# Antibody swaps against a post-transcriptional regulator

The target is a post-transcriptional regulator from the Terrabacteria group, or possibly one domain of it.

Target (residues unprefixed): MDFEFSSKEELYQRVKPALRAKAMELKRLGYSHIKENDVWNYLIETKWCKAHDLMLSDIVNDILRANNEKIDMYLKEKLNGDRTQYFDKNLEIL

Starting Fv (chains H: and L:, each numbered sequentially): VH: QVQLQQSGPELVRPGASVKMSCKASGYTKKYLPSHWVKQRPGQALEWIGMIAMFDGETTLNQKFRGKATLNVDKSSNTAYMQLSSLTSEDSAVYYCARFNFFEDYWGQGTTLTVSS VL: DIQMTQSPASLSASVGETVTITCRASENINNRLTWYQQKQGKSPQLLVYNAKNLGEGVPSRFSGSGSGTQFSLKINSLQPEDFGGYFCQHSRTELYTFGGGTKLEVK

Backbone model:
């Protein structure tokens, strides 16, 4: 059960250190516009939505190994199409 | 909020094909995969398959392999399902849905009647 | 494939009563169980995800419990709008199997 999550809020809090680490890597590599929430939304929408049974370790690995260029392309595509809705959606985590 | 609008009811003959649509409105057009579910009158829900709106990746219940074909039009945020070689066993309400672990959105259903 | 056995198939109750619906999986599904409500002639709507977390906007009189192979949905103090169909579903594998459903009718 330590590798299982129950709620979206629980999962976010448990993986927040990984999201922060990934965001720091992105900033160091010139992607300073990509924040913790952007990494989270990218994975929710493109990878985890297709998963059937995710364990916490899989999720942490996905965060840390996410392709920086693909996150950037995702964010650019999202902002071009749904800029206002994208910002409003970031509040759903809380 | 997200709304899924499905195409209207269909009345078709055995052996024909039919194509249904499911158009999403709201901000979810880019991320949640489209799922399709069959429900015969008084029966349980039966999962047909899913297609990722972002990249078109499809997963199909093996029971519906050769029966159902899933497609997307990303620009119109519309998912499609085609059913082929129709028989009376295909008469049902077909739902589209967008969901993940935490949330779901369902269309109103499309009624398909296959009759000779 | 994982089979979901839901009981009872039908249930009669009065407004204000408390009812419990159960769902059994043929093998361990951890907490990967979802409860849906489906009113007559309407599409399903999420009630509970991952066995015990209420969906958005779902009243607190609903509660889910269980893990592994045995799961329950409890509805405290039934309201008129709670009558209808209830389905469980697992998401442990890529084949999303539903339970047979429970029809909750007014007595």

All structures and binding effects here are computer predictions, not measurements.

## The CDR1 loops and their neighbours

Problem: In the starting template, L:Arg32 forms a salt bridge with Asp53 and hydrogen-bonds to the Phe5 and Leu54 backbones. How does L:R32N alter the predicted interaction?

Solution: It is essentially unaltered, and the template stays. The asparagine only grazes His52 and Asp53, but new contacts, including a bridge from L:Lys52 to Glu4, may compensate.

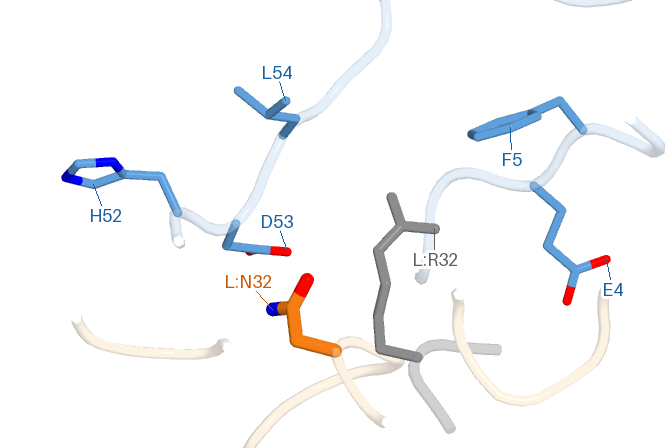
L:R32N near Phe5, Asp53 and Leu54, with the old side chain gray, the new one orange and target residues blue. Here and below, any dashes link polar atoms that lie close in one sampled model; the discussion ignores those that don't recur across predictions.

Problem: H:Lys29 has no steady target contact, while L:Glu94 rests against His52. Does predicted binding rise after H:K29F/L:E94H?

Solution: Yes, it rises greatly, and this mutant becomes the template. The binder repositions, with H:Phe29 against Asn41, Ile44 and Glu45, and L:His94 hydrogen-bonded to His52. Either swap could be responsible, as neither is tested alone.

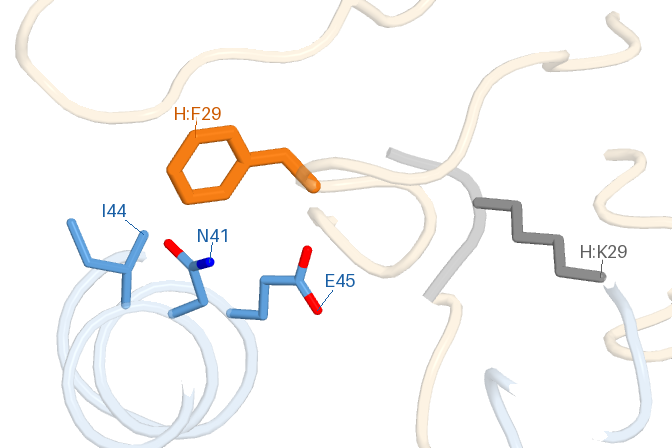
H:K29F beside Asn41, Ile44 and Glu45, with the old binder laid onto the new pose.

Problem: H:Ala52, in CDR-H2, just brushes Lys50. Should I prioritize H:A52Q?

Solution: No, predicted binding falls sharply. The glutamine hydrogen-bonds to the Thr46 backbone, but the binder moves and the bridge from H:Glu57 to Lys50 breaks. The longer side chain probably lacks room.

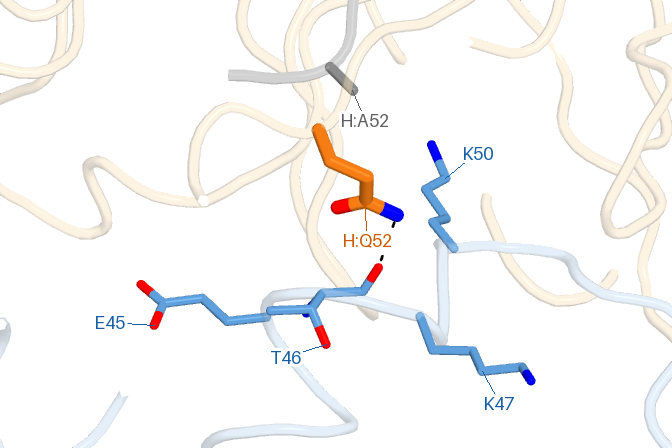
H:A52Q near Thr46 and Lys50.

Problem: H:Tyr31 lies against Lys78 and hydrogen-bonds to the Glu77 backbone. Does H:Y31F do anything to binding?

Solution: Yes, it strengthens predicted binding and joins the template. The phenylalanine nestles among Glu45, Tyr74, Glu77 and Lys78, with a backbone hydrogen bond to Glu45. Without the hydroxyl, the ring may settle better between these helical residues.

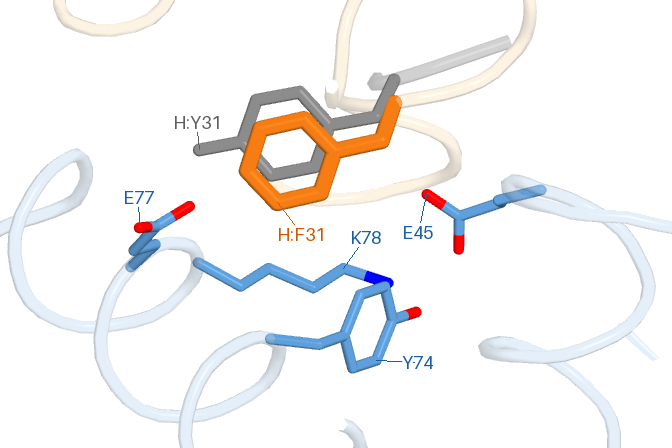
H:Y31F among Glu45, Tyr74, Glu77 and Lys78.

## The CDR3 loops and surrounding contacts

Problem: H:Phe101, in CDR-H3, covers Met1, Ile44, Trp48 and Cys49. Could you tell me whether H:F101S gains or loses affinity?

Solution: It loses a great deal of predicted affinity. Serine scarcely reaches Trp48 and Cys49, and is probably too small and polar for this hydrophobic patch.

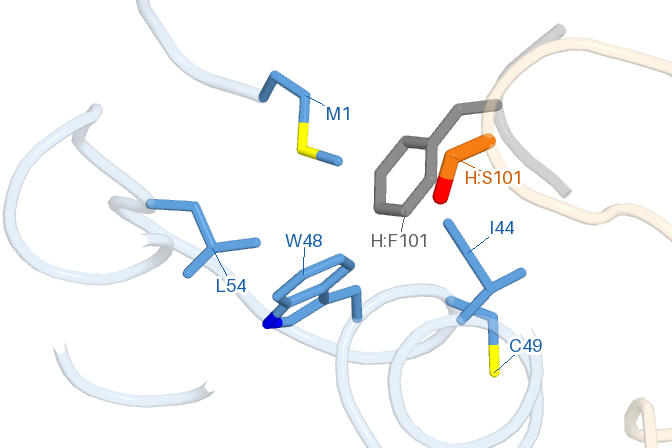
H:F101S beside Met1, Ile44, Trp48 and Cys49.

Problem: H:Lys30 touches Lys78 and hydrogen-bonds with Glu45 and the Glu77 backbone. L:Arg32 now pairs with Asp2 and bonds to the Ala51 backbone. How does H:K30I/L:R32Y alter the interaction?

Solution: The predicted interaction is diminished. H:Ile30 keeps only its backbone bond to Glu45. L:Tyr32 contacts Met1, Asp2, His52 and Asp53 and bonds to the Asp53 and Leu54 backbones, but forms no salt bridge. Removing positive charges near acidic residues may hurt, though the swaps cannot be separated, and L:Arg32 was replaceable earlier.

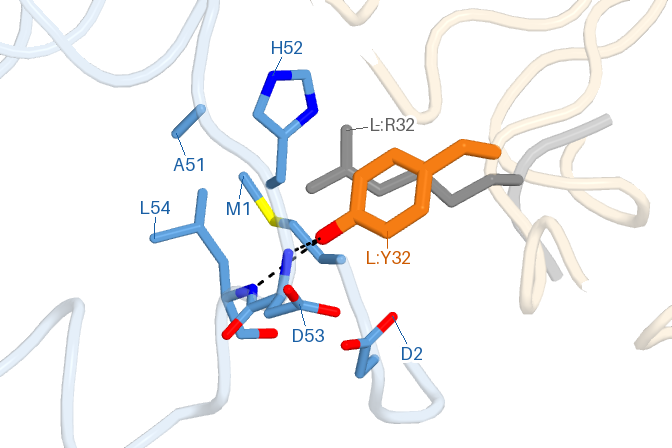
L:R32Y near Met1, Asp2, His52 and Asp53.

Problem: L:Arg92, in CDR-L3, forms a salt bridge with Asp53 and a backbone hydrogen bond to His52. Does binding rise after L:R92L?

Solution: No, it is predicted to fall steeply. Leucine only skims both residues, and H:Phe101 loses much of its patch. This acidic spot in the target's loop seems to need a positive partner.

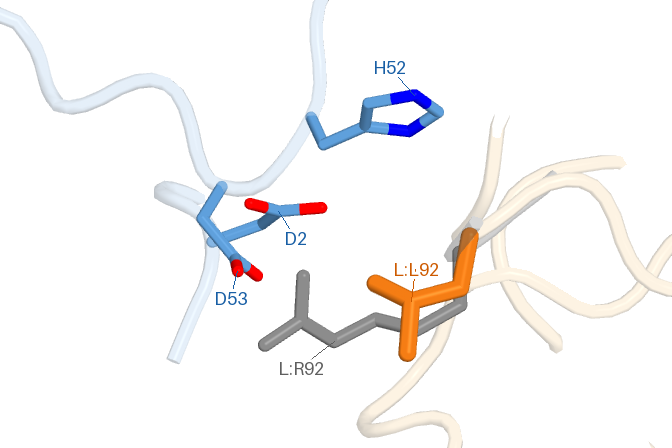
L:R92L beside His52 and Asp53.

Problem: H:Glu57, in CDR-H2, forms a salt bridge with Lys50. Should I prioritize H:E57Q?

Solution: There is no particular reason to, as predicted binding is about unchanged, and the template stays. Glutamine still hydrogen-bonds to Lys50, and H:Asp55 presumably supplies enough negative charge.

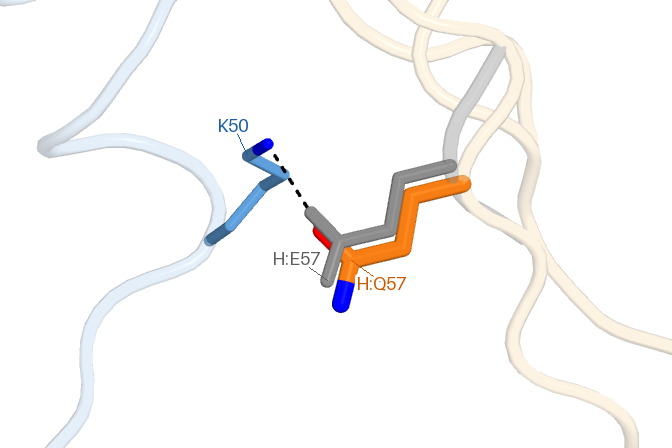
H:E57Q beside Lys50.

Problem: H:Phe102, in CDR-H3, sits against Phe5, Lys8, Leu11 and Trp40. Does H:F102W affect binding at all?

Solution: Yes, it strengthens modelled binding and is carried into the template. Tryptophan keeps Phe5, Lys8 and Trp40 and trades Leu11 for Ile44. Its broader ring likely fills this mostly nonpolar site better.

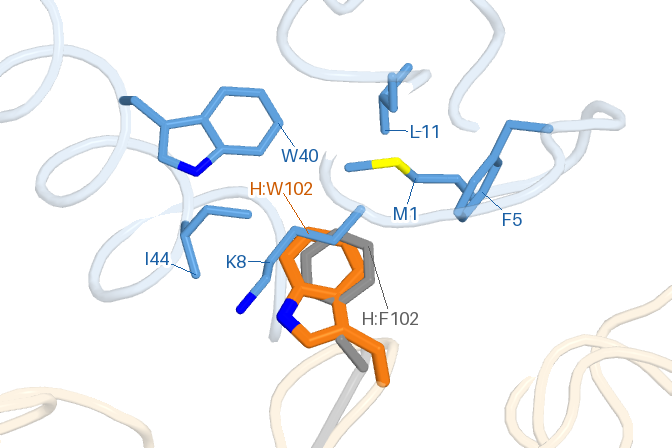
H:F102W among Phe5, Lys8, Leu11, Trp40 and Ile44.

Problem: L:Thr93, in CDR-L3, makes only glancing contact with His52. Does L:T93I gain or lose affinity relative to the template?

Solution: It loses predicted affinity. Isoleucine finds no steady partner, and CDR-L1 loses contacts with Asp2 and Phe3. The effect may be indirect, since the residue's own contacts do not explain it.

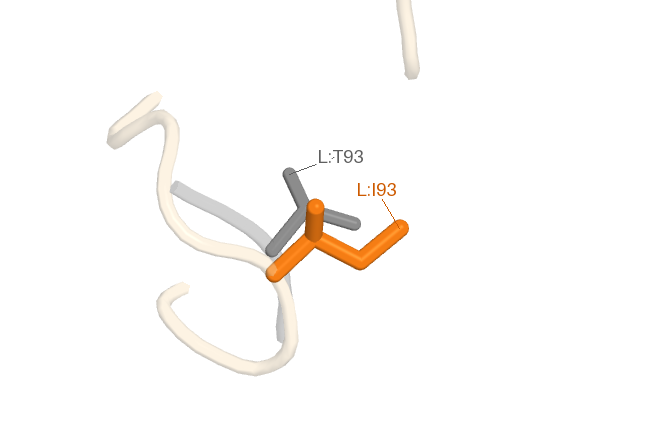
L:T93I with the old binder laid onto the new pose and no target residue close enough to draw.

## The heavy-chain loops and the target's helices

Problem: H:Phe31 contacts Glu45, Tyr74, Glu77 and Lys78, while L:Lys52 forms a salt bridge with Glu4. How does H:F31Y/L:K52A alter the interaction?

Solution: The computed interaction weakens. The tyrosine loses Glu77, and the alanine has no lasting contact. The earlier preference for phenylalanine suggests that the reversion contributes, but the cost of the missing bridge is unknown.

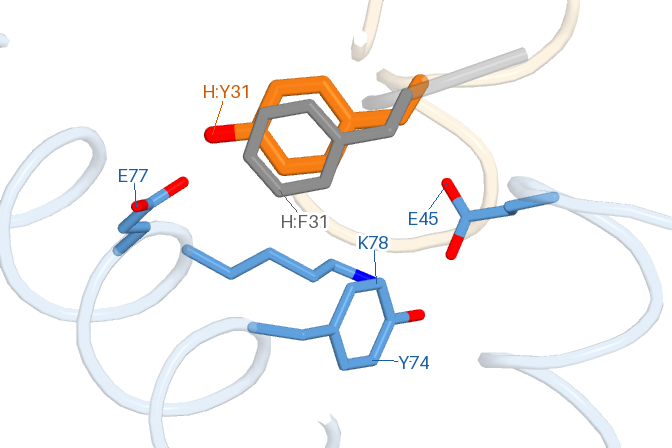
H:F31Y among Glu45, Tyr74, Glu77 and Lys78.

Problem: H:Pro33, in CDR-H1, rests against Cys49 and Lys50. Does binding rise after H:P33I?

Solution: No, predicted binding drops sharply. The complex cannot be placed reliably, so its contacts are unknown. Proline's compact, rigid ring may hold the loop in shape.

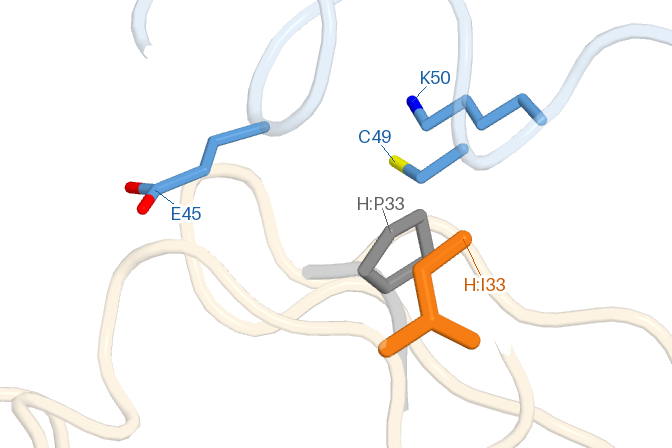
H:P33I near Glu45, Cys49 and Lys50.

Problem: H:Ala52 still only brushes Lys50. Should I prioritize H:A52Q now that the template carries H:Phe31 and H:Trp102?

Solution: No, predicted binding again falls heavily. Glutamine hardly meets Thr46, the binder shifts, and both H:Asp55 and H:Glu57 lose their bridges to Lys50. Crowding remains the likely cause.

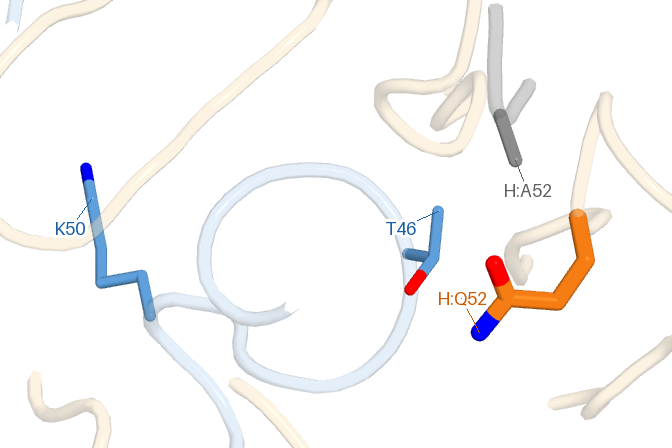
H:A52Q beside Thr46 and Lys50.

Problem: H:Phe31 spans Glu45, Tyr74, Glu77 and Lys78. Does H:F31I do anything to binding?

Solution: Yes, it greatly weakens predicted binding. Isoleucine keeps only Glu45 and Tyr74, and H:Lys30 loses its bond to Glu77. Hydrophobicity alone seems insufficient without the reach of a flat ring.

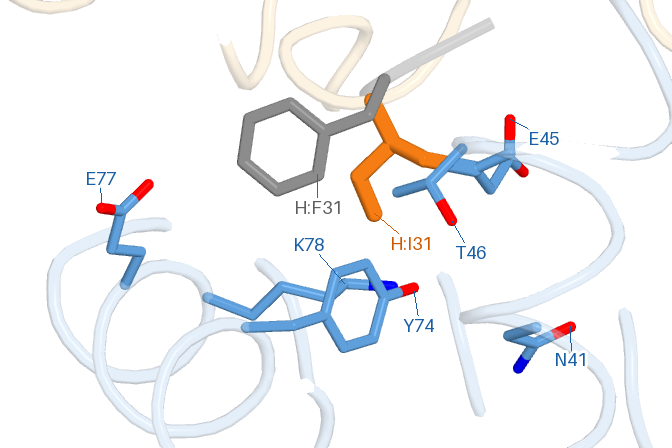
H:F31I near Glu45, Tyr74, Glu77 and Lys78.

Problem: H:Trp102 lies among Phe5, Lys8, Trp40 and Ile44. Could you tell me whether H:W102E gains or loses affinity?

Solution: It suffers a large loss of predicted affinity. The glutamate ends up near the similarly charged Glu9, and the binder moves, breaking its bridges to Lys50. Lost aromatic packing and repulsion probably both contribute.

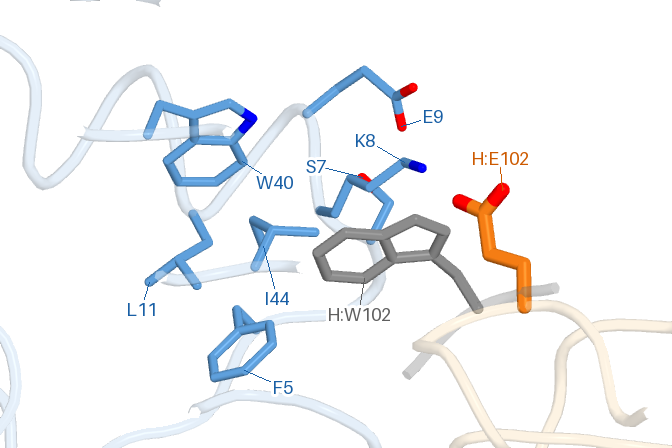
H:W102E near Phe5, Lys8, Glu9 and Trp40.

Problem: H:Ala52 has only its light touch on Lys50. How does H:A52L alter the interaction?

Solution: The predicted interaction is greatly diminished. Leucine does press against Lys50, but H:Phe101 loses Ile44 and the light-chain contacts rearrange. With glutamine also disfavored, size looks more important here than polarity.

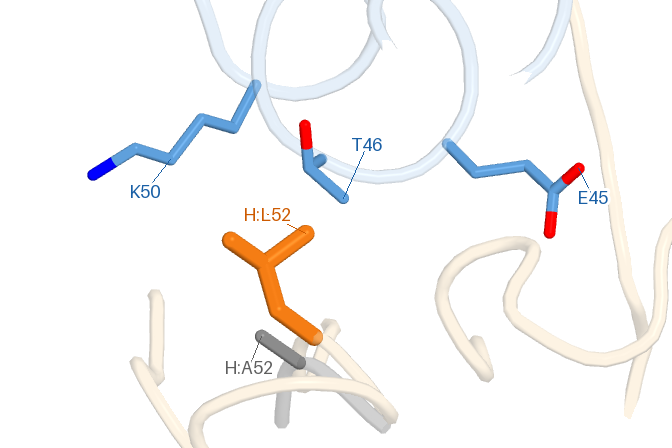
H:A52L near Glu45, Thr46 and Lys50.

## The light chain and the target's N-terminus

Problem: L:Asn53, in CDR-L2, hydrogen-bonds to the Phe5 backbone. Does binding rise after L:N53D?

Solution: No, modelled binding falls a long way. Aspartate touches Ser6 instead, and CDR-L1 contacts with Asp2 and Phe3 disappear. Its side chain cannot donate a hydrogen bond, and its charge may suit this acidic segment poorly.

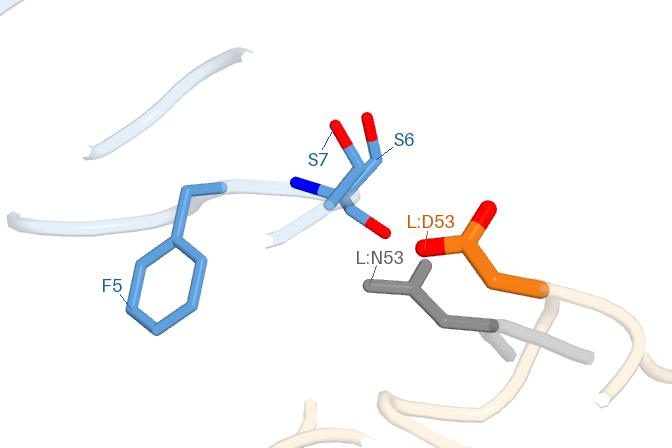
L:N53D beside Phe5, Ser6 and Ser7.

Problem: The framework residue L:Tyr49 leans against Phe5. Should I prioritize L:Y49R?

Solution: No, predicted binding falls sharply. No dependable arrangement emerges, so any explanation is tentative. Arginine may replace the aromatic contact poorly and bring positive charge too near Lys8.

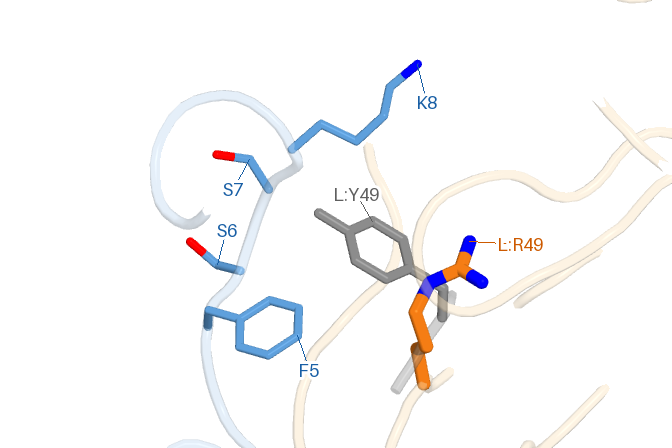
L:Y49R near Phe5, Ser7 and Lys8.

## What this target wants

The best design carries H:K29F/H:Y31F/H:F102W/L:E94H. It is predicted to bind far better than the start, with a confidently modelled interface.

Final design: VH: QVQLQQSGPELVRPGASVKMSCKASGYTFKFLPSHWVKQRPGQALEWIGMIAMFDGETTLNQKFRGKATLNVDKSSNTAYMQLSSLTSEDSAVYYCARFNFWEDYWGQGTTLTVSS VL: DIQMTQSPASLSASVGETVTITCRASENINNRLTWYQQKQGKSPQLLVYNAKNLGEGVPSRFSGSGSGTQFSLKINSLQPEDFGGYFCQHSRTHLYTFGGGTKLEVK

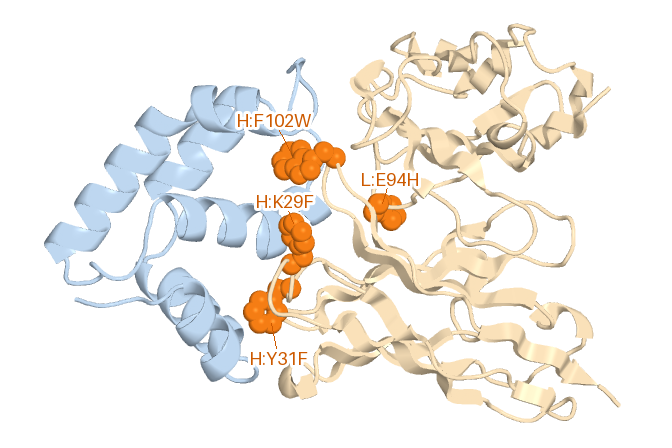
The final complex, with the target pale blue, the binder pale orange and side chains that differ from the start as orange spheres.

The predictions favor aromatic rings at the heart of the interface: H:Phe31 between Glu45 and the Tyr74 to Lys78 stretch, H:Phe101 over Ile44, Trp48 and Cys49, H:Trp102 against Phe5 and Trp40, and probably L:Tyr49 beside Phe5. H:Phe29 and L:His94 help as a pair, although neither is a prominent contact in the final model.

Around these rings, they favor matched polar partners: positive L:Arg92 for Asp53, neutral L:Asn53 for the Phe5 backbone, and an acidic or hydrogen-bonding partner for Lys50, where glutamate and glutamine serve about equally at H:57.

They favor keeping the compact H:Pro33 and H:Ala52 near Lys50, and retaining L:Thr93. They disfavor bulk at H:52, nonaromatic replacements for the rings, and new negative charge facing the target's acidic N-terminal region.